Student: A tyrosine stands out on the helical site of this target, a GGDEF domain-containing protein from Holdemanella. How does the starting minibinder meet it?

The target sequence is: MHKIAITLMNILKKNRCKELHFVGVIYLDLNGLKEINDKMGHLAGDTLIISASYVLQEIFADNSYRIGGDEFVVIEQDVLESEFYSKYEMLLKRMKELEISVATGYIWKERCLNLSEILQAADQKMYEDKKRYYSIAQKDQRRR

The starting binder is: QKKMSPEEMADFLKKVIDAGNEEALKSFRMFQKGMNLPQFKNVDEFSDKELLKESIEAAKKNELFAKRLQEHIELIKSQ

Here is the predicted structure of the unmutated complex.
Amino acid sequence: MHKIAITLMNILKKNRCKELHFVGVIYLDLNGLKEINDKMGHLAGDTLIISASYVLQEIFADNSYRIGGDEFVVIEQDVLESEFYSKYEMLLKRMKELEISVATGYIWKERCLNLSEILQAADQKMYEDKKRYYSIAQKDQRRR
Amino acid sequence: QKKMSPEEMADFLKKVIDAGNEEALKSFRMFQKGMNLPQFKNVDEFSDKELLKESIEAAKKNELFAKRLQEHIELIKSQ
């Protein structure tokens, strides 16, 4: 299914060569989904994905997009940095309360000339956050 | 998809409990935690009967919860 990837492409095409202002982006990935599926079954994994999507919808409404099985993107424009950061803190708090481990990449820019470039930077920040998660998990297993 | 009544949702949840479908019951507990309602904060401590009762009472009072509960039921049925 490519519905989610098509949606992100449409957003990028709509905004190509367009200057945007007060832009907030969050890339988000669910950590440990394979392990949950293996240990607790695929229904549990699907439930986790859906729960994460409900949290994103509650905080960001129509500005959140599922772009893969376990990946999501938030794109908001015309949002103050303090407001977007407050939403990001709420997102992290809600995920922690639900015991949903997430890797994120957060960027806010007052002026955005290239949305694709900001999305790539947020994706890279998420990737680094995800590496930190798996590095800690691997070390814990070896020490025990 | 046809809207389910609270009674139809109750019948389905009772079938899940009677069948001892632990995967489905665990997923319902995960679902209710995700709805961020005060009554479900300690859902892991609920008996199966409490899970059923609280879910149906919430569905009668909260249209969004009812819609999402039906979506979760449909997820289980698709397995």

Tutor: That tyrosine is target Y54. Binder F31, M35 and R68 gather around it, and E71 hydrogen-bonds to it. Target L43 forms another hub, contacted by binder E23 and S27 from helix 2, L75 and I76 from helix 5, and the terminal Q79. All structures here are modelled, and all binding effects are predicted from them rather than measured.

Student: Call the best design so far the template. What does the first trial, binder H72->F, do?

Tutor: It scores far above the start and becomes the template. In helix 5, H72 rests against target T47, whereas the phenylalanine only grazes it, and binder M30 loses its T47 contact too. A nonpolar ring may suit these surroundings better, but the contacts don't explain the gain.

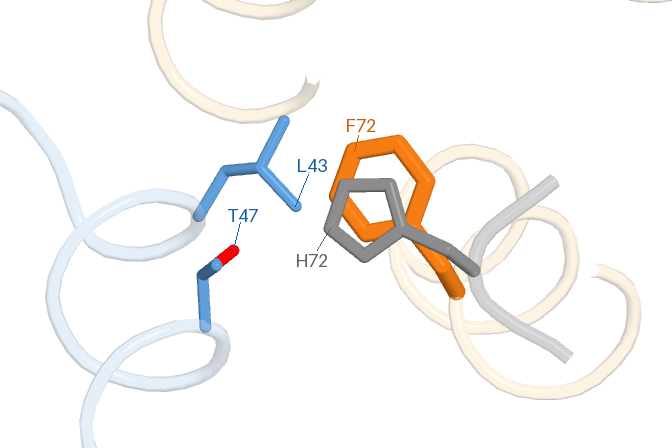
H72->F near target L43 and T47, with the old side chain gray, the new one orange and target residues blue. The close-ups each come from a single predicted structure, whose polar contacts are dashed; the discussion ignores those that don't recur across predictions.

Student: What about E23->K/F31->L/M35->Y in helix 2?

Tutor: The calculation strongly disfavors it. In the template, E23 lies against target L43, M35 against Y54, and F31 skims T47, S51 and Y54. The variant has no reliable placement, and the charge reversal cannot be separated from the two changes in shape.

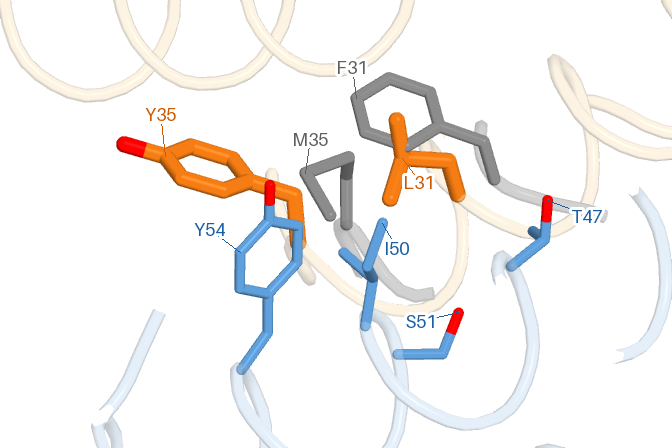
F31->L and M35->Y beside target T47, I50, S51 and Y54.

Student: And R68->Y in helix 5?

Tutor: That scores below the template. Tyrosine keeps arginine's contact with target Y54 and hydrogen bond to Q57, and adds I50 and S53. However, the binder shifts, gaining some packing elsewhere while losing the hydrogen bond from E71 to target Y54 and the contact from N36 to target R94. Those losses may outweigh the additions.

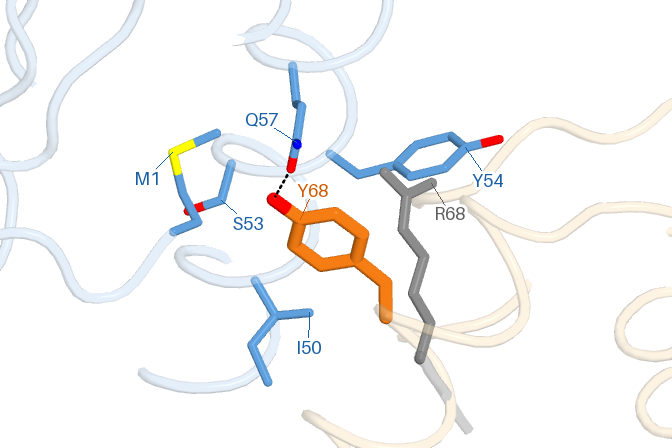
R68->Y with target I50, S53, Y54 and Q57.

Student: How does G20->D/S27->A/N36->I fare?

Tutor: It is expected to hurt badly. Loop residue G20 has no stable target contact, S27 meets target L43, and N36, in another loop, meets target R94. No dependable complex emerges after the substitutions, so the cause stays open.

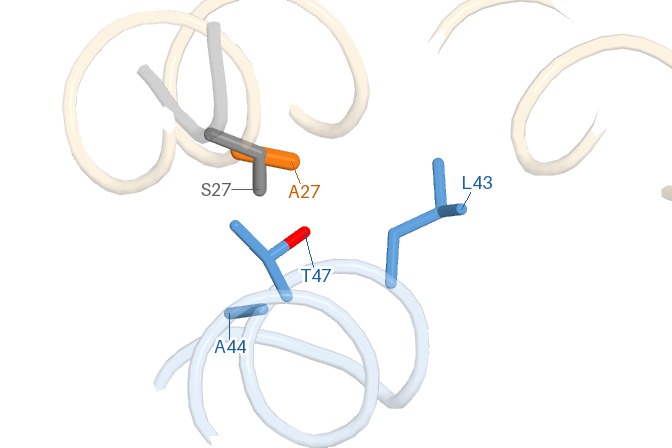
S27->A near target L43, A44 and T47.

Student: What happens with R68->P?

Tutor: It scores far below the template, with no trustworthy bound arrangement. Proline cannot reproduce arginine's reach across target Y54 or its side-chain hydrogen bond to Q57, and it probably distorts helix 5 as well.

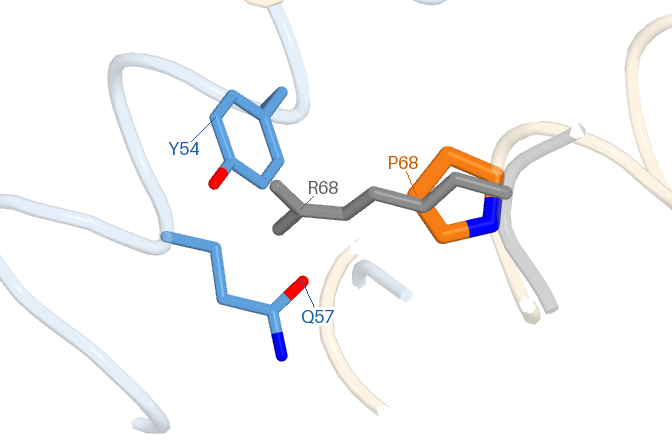
R68->P opposite target Y54 and Q57.

Student: What comes of E23->K/G34->V/N36->E?

Tutor: This trial is heavily disfavored. V34, in helix 2, turns glycine's faint contacts into packing against target S51, Y54 and L98, plus a backbone hydrogen bond to R94. E36 adds a salt bridge to target R94 but approaches the like charges of E58 and E97. K23 only brushes target L43, where E23 sits snugly. Repulsion or loosened packing could be responsible, though neither is isolated.

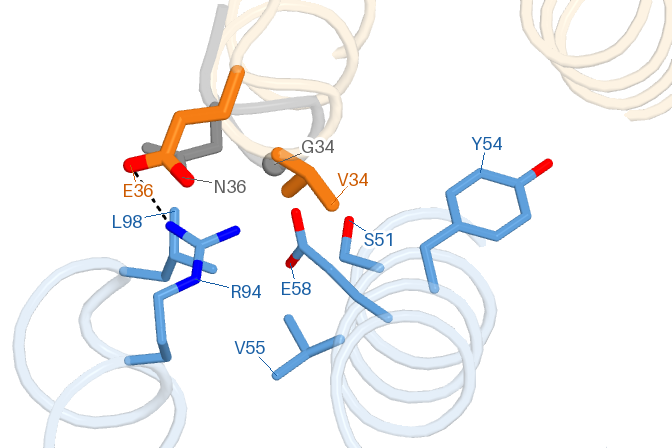
G34->V and N36->E among target S51, Y54, E58, R94 and L98.

Student: And E23->K/A24->L/L75->A?

Tutor: The calculation puts it far below the template and cannot place it with confidence. Beforehand, E23 contacts target L43, A24 just reaches it, and L75 covers target D46 and I50. Both contacting helices change, so either could account for the drop.

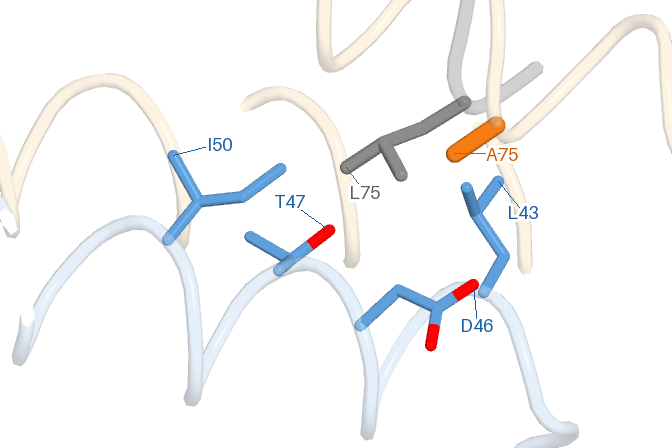
L75->A, one of the three substitutions, near target L43, D46, T47 and I50.

Student: What does L75->A do alone?

Tutor: It is also expected to hurt greatly, and no convincing complex results. Alanine's methyl group probably cannot replace leucine's coverage of target D46 and I50 in this template.

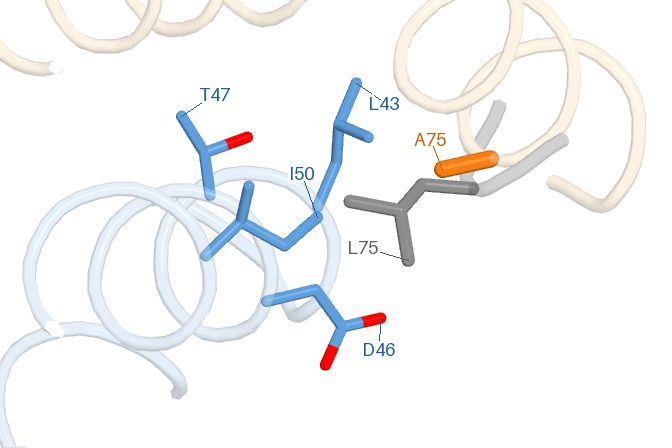
L75->A alone, with target L43, D46, T47 and I50.

Student: How about K26->G/M30->N/N36->Y?

Tutor: Strongly disfavored. The original residues contact target M40, A44 and R94, respectively, while the variant's position is uncertain. Glycine may destabilize helix 2, asparagine removes nonpolar surface, and tyrosine adds bulk to the loop, but their effects cannot be told apart.

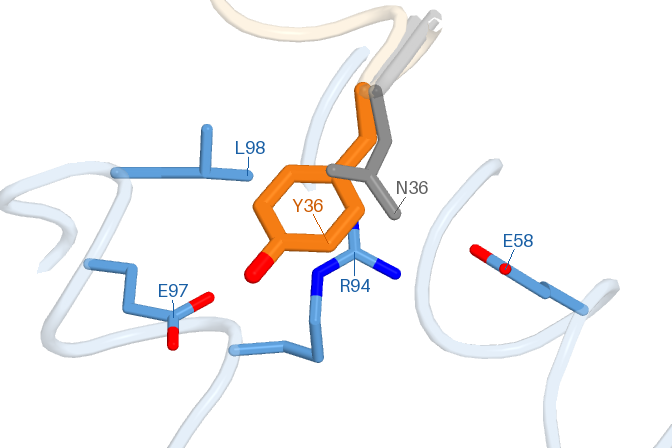
N36->Y, laid onto the earlier design's pose, near target E58, R94, E97 and L98.

Student: What is the prediction for L75->H?

Tutor: It scores far below the template and yields no reliable docking. A rigid, polar ring may fit poorly where leucine lies against target D46 and I50.

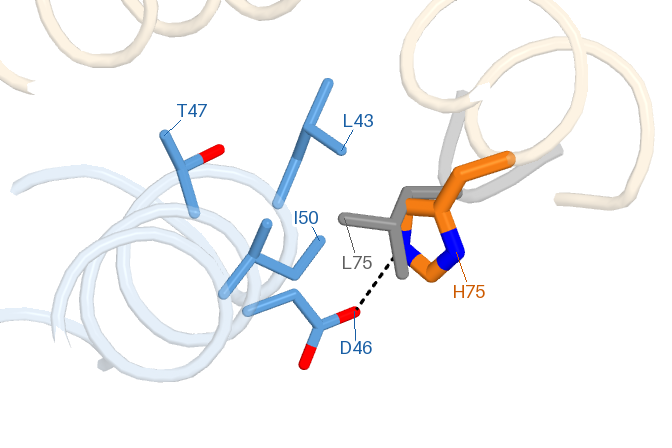
L75->H beside target L43, D46, T47 and I50.

Student: And S27->L?

Tutor: The calculation disfavors it by a wide margin. The small serine sits against target L43, and with leucine there is no credible placement. Its bulky, nonpolar branch may not fit that close approach.

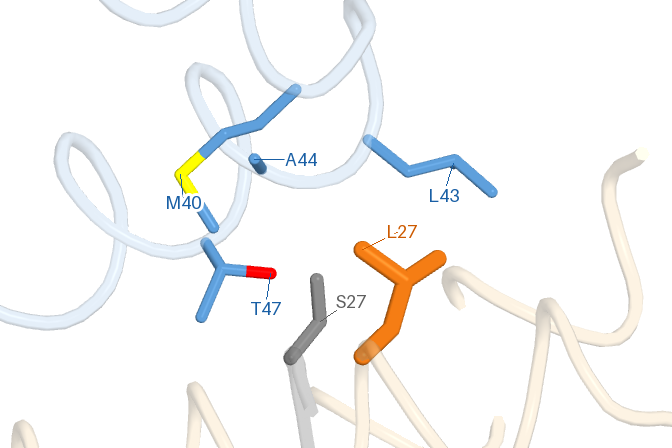
S27->L facing target M40, L43, A44 and T47.

Student: Where does A24->M/R68->H/Q79->L land?

Tutor: Far below the template. Positions 24 and 79 keep their slight and firmer contacts with target L43, respectively. H68 lies against target I50, S53 and Y54, hydrogen-bonding to S53 and the Y54 backbone. Packing grows elsewhere too, but the hydrogen bonds from R68 to target Q57 and from E71 to target Y54 disappear, which may contribute to the drop.

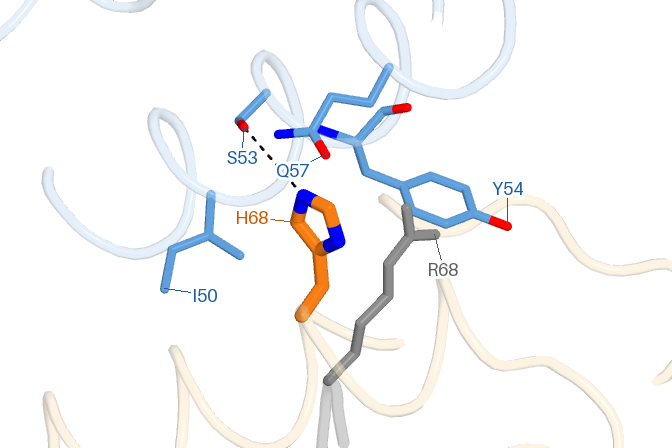
R68->H with target I50, S53, Y54 and Q57.

Student: What about S27->N/R68->Y/L75->A?

Tutor: It is favored and becomes the template. N27 keeps target L43 and adds A44. Y68 spreads across target I50, S53 and Y54, retaining the Q57 hydrogen bond, while A75 keeps D46 but releases I50. Binder F31 picks up that isoleucine, and target Y54 gains packing from L64 and a backbone hydrogen bond from M35, losing its bond to E71.

Two of these substitutions are disfavored alone, so context matters. Perhaps Y68 and F31 cover target I50 in leucine's place while N27 steadies helix 2.

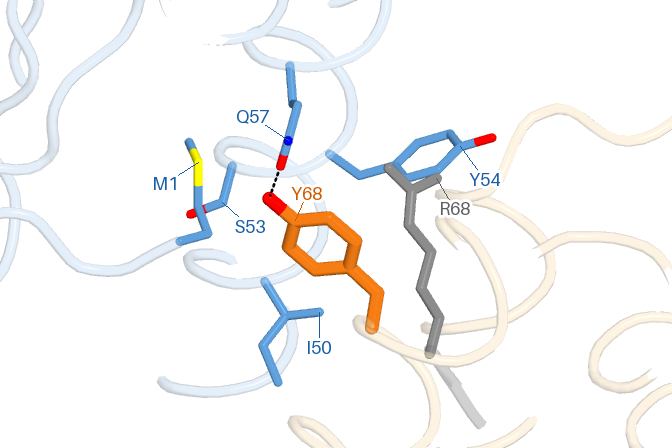
R68->Y within the triple substitution, near target I50, S53, Y54 and Q57.

Student: How does K14->Q/I17->V/M30->R compare?

Tutor: It scores above the template, and all three carry forward. Positions 14 and 17, in helix 1, make no stable target contact before or after. M30 rests on target T47 here, whereas arginine only skims M40, A44, T47 and S51. These contacts don't explain the improvement, and no single substitution can take the credit.

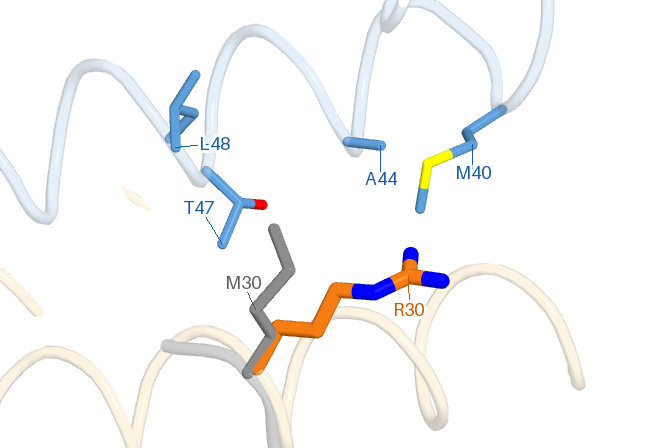
M30->R near target M40, A44, T47 and L48.

Student: What does N27->S do?

Tutor: Restoring serine is expected to hurt a great deal. Contact with target L43 remains, but A44 is lost. This isolates asparagine's value in the current template, and suggests that its extra reach matters.

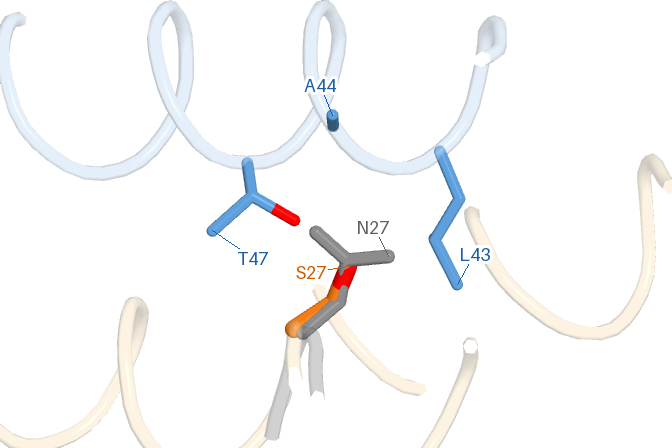
N27->S beside target L43, A44 and T47.

Student: And N27->A/R30->I/G34->A?

Tutor: It is strongly disfavored. I30 settles against target T47, and A34 against S51 and L98 with a backbone hydrogen bond to R94, where their predecessors make only light contacts. A27, however, keeps target L43 and loses A44. That echoes the serine result, although the other substitutions may contribute.

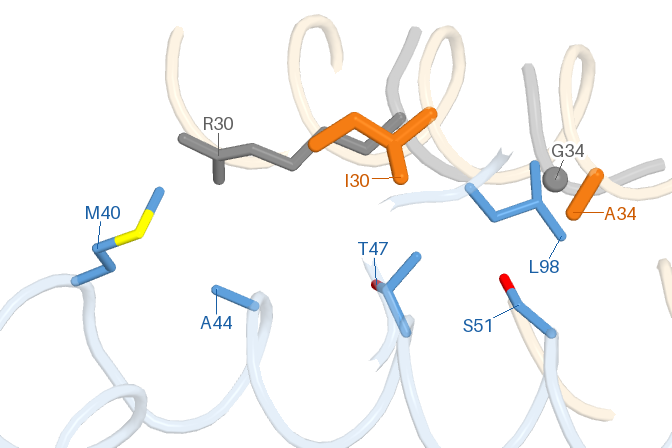
G34->A and R30->I with target M40, A44, T47, S51 and L98.

Student: Which design is best overall?

Tutor: The one carrying K14->Q/I17->V/S27->N/M30->R/R68->Y/H72->F/L75->A. It scores far above the start, and its interface is predicted with confidence.

Its sequence is: QKKMSPEEMADFLQKVVDAGNEEALKNFRRFQKGMNLPQFKNVDEFSDKELLKESIEAAKKNELFAKYLQEFIEAIKSQ

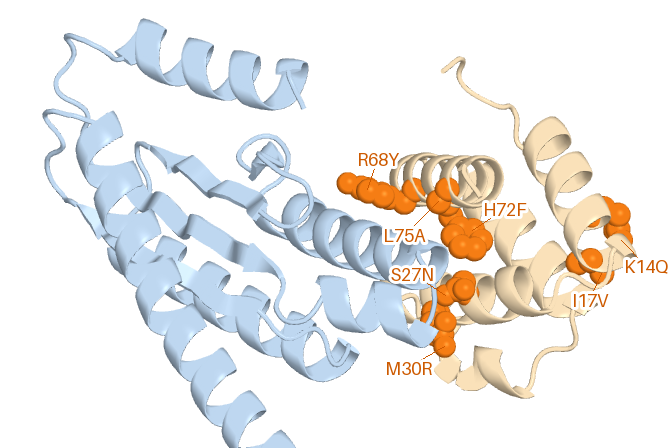
The final complex, with the target pale blue, the binder pale orange and side chains that differ from the start as orange spheres.

Student: So what does this target want from a binder?

Tutor: The predictions favor covering two patches. Around target L43 and A44, they favor asparagine at binder position 27 and phenylalanine at 72, each supported by a single-substitution comparison. Both contact target L43 in the final model, alongside binder I76 and Q79.

Around target I50, Y54 and Q57, the best design supplies nonpolar packing from F31, M35 and L64, a hydrogen bond from K67, and both from Y68. That tyrosine and the small A75 are favored as a package with N27, and each is disfavored alone.

The predictions argue against proline at binder position 68, histidine at 75, and leucine or a return to serine at 27. Every combination containing E23->K or replacing N36, which meets target R94, is disfavored too, though neither change is isolated. Extra contacts alone are a poor guide to predicted binding, so each substitution needs judging together with its neighbors.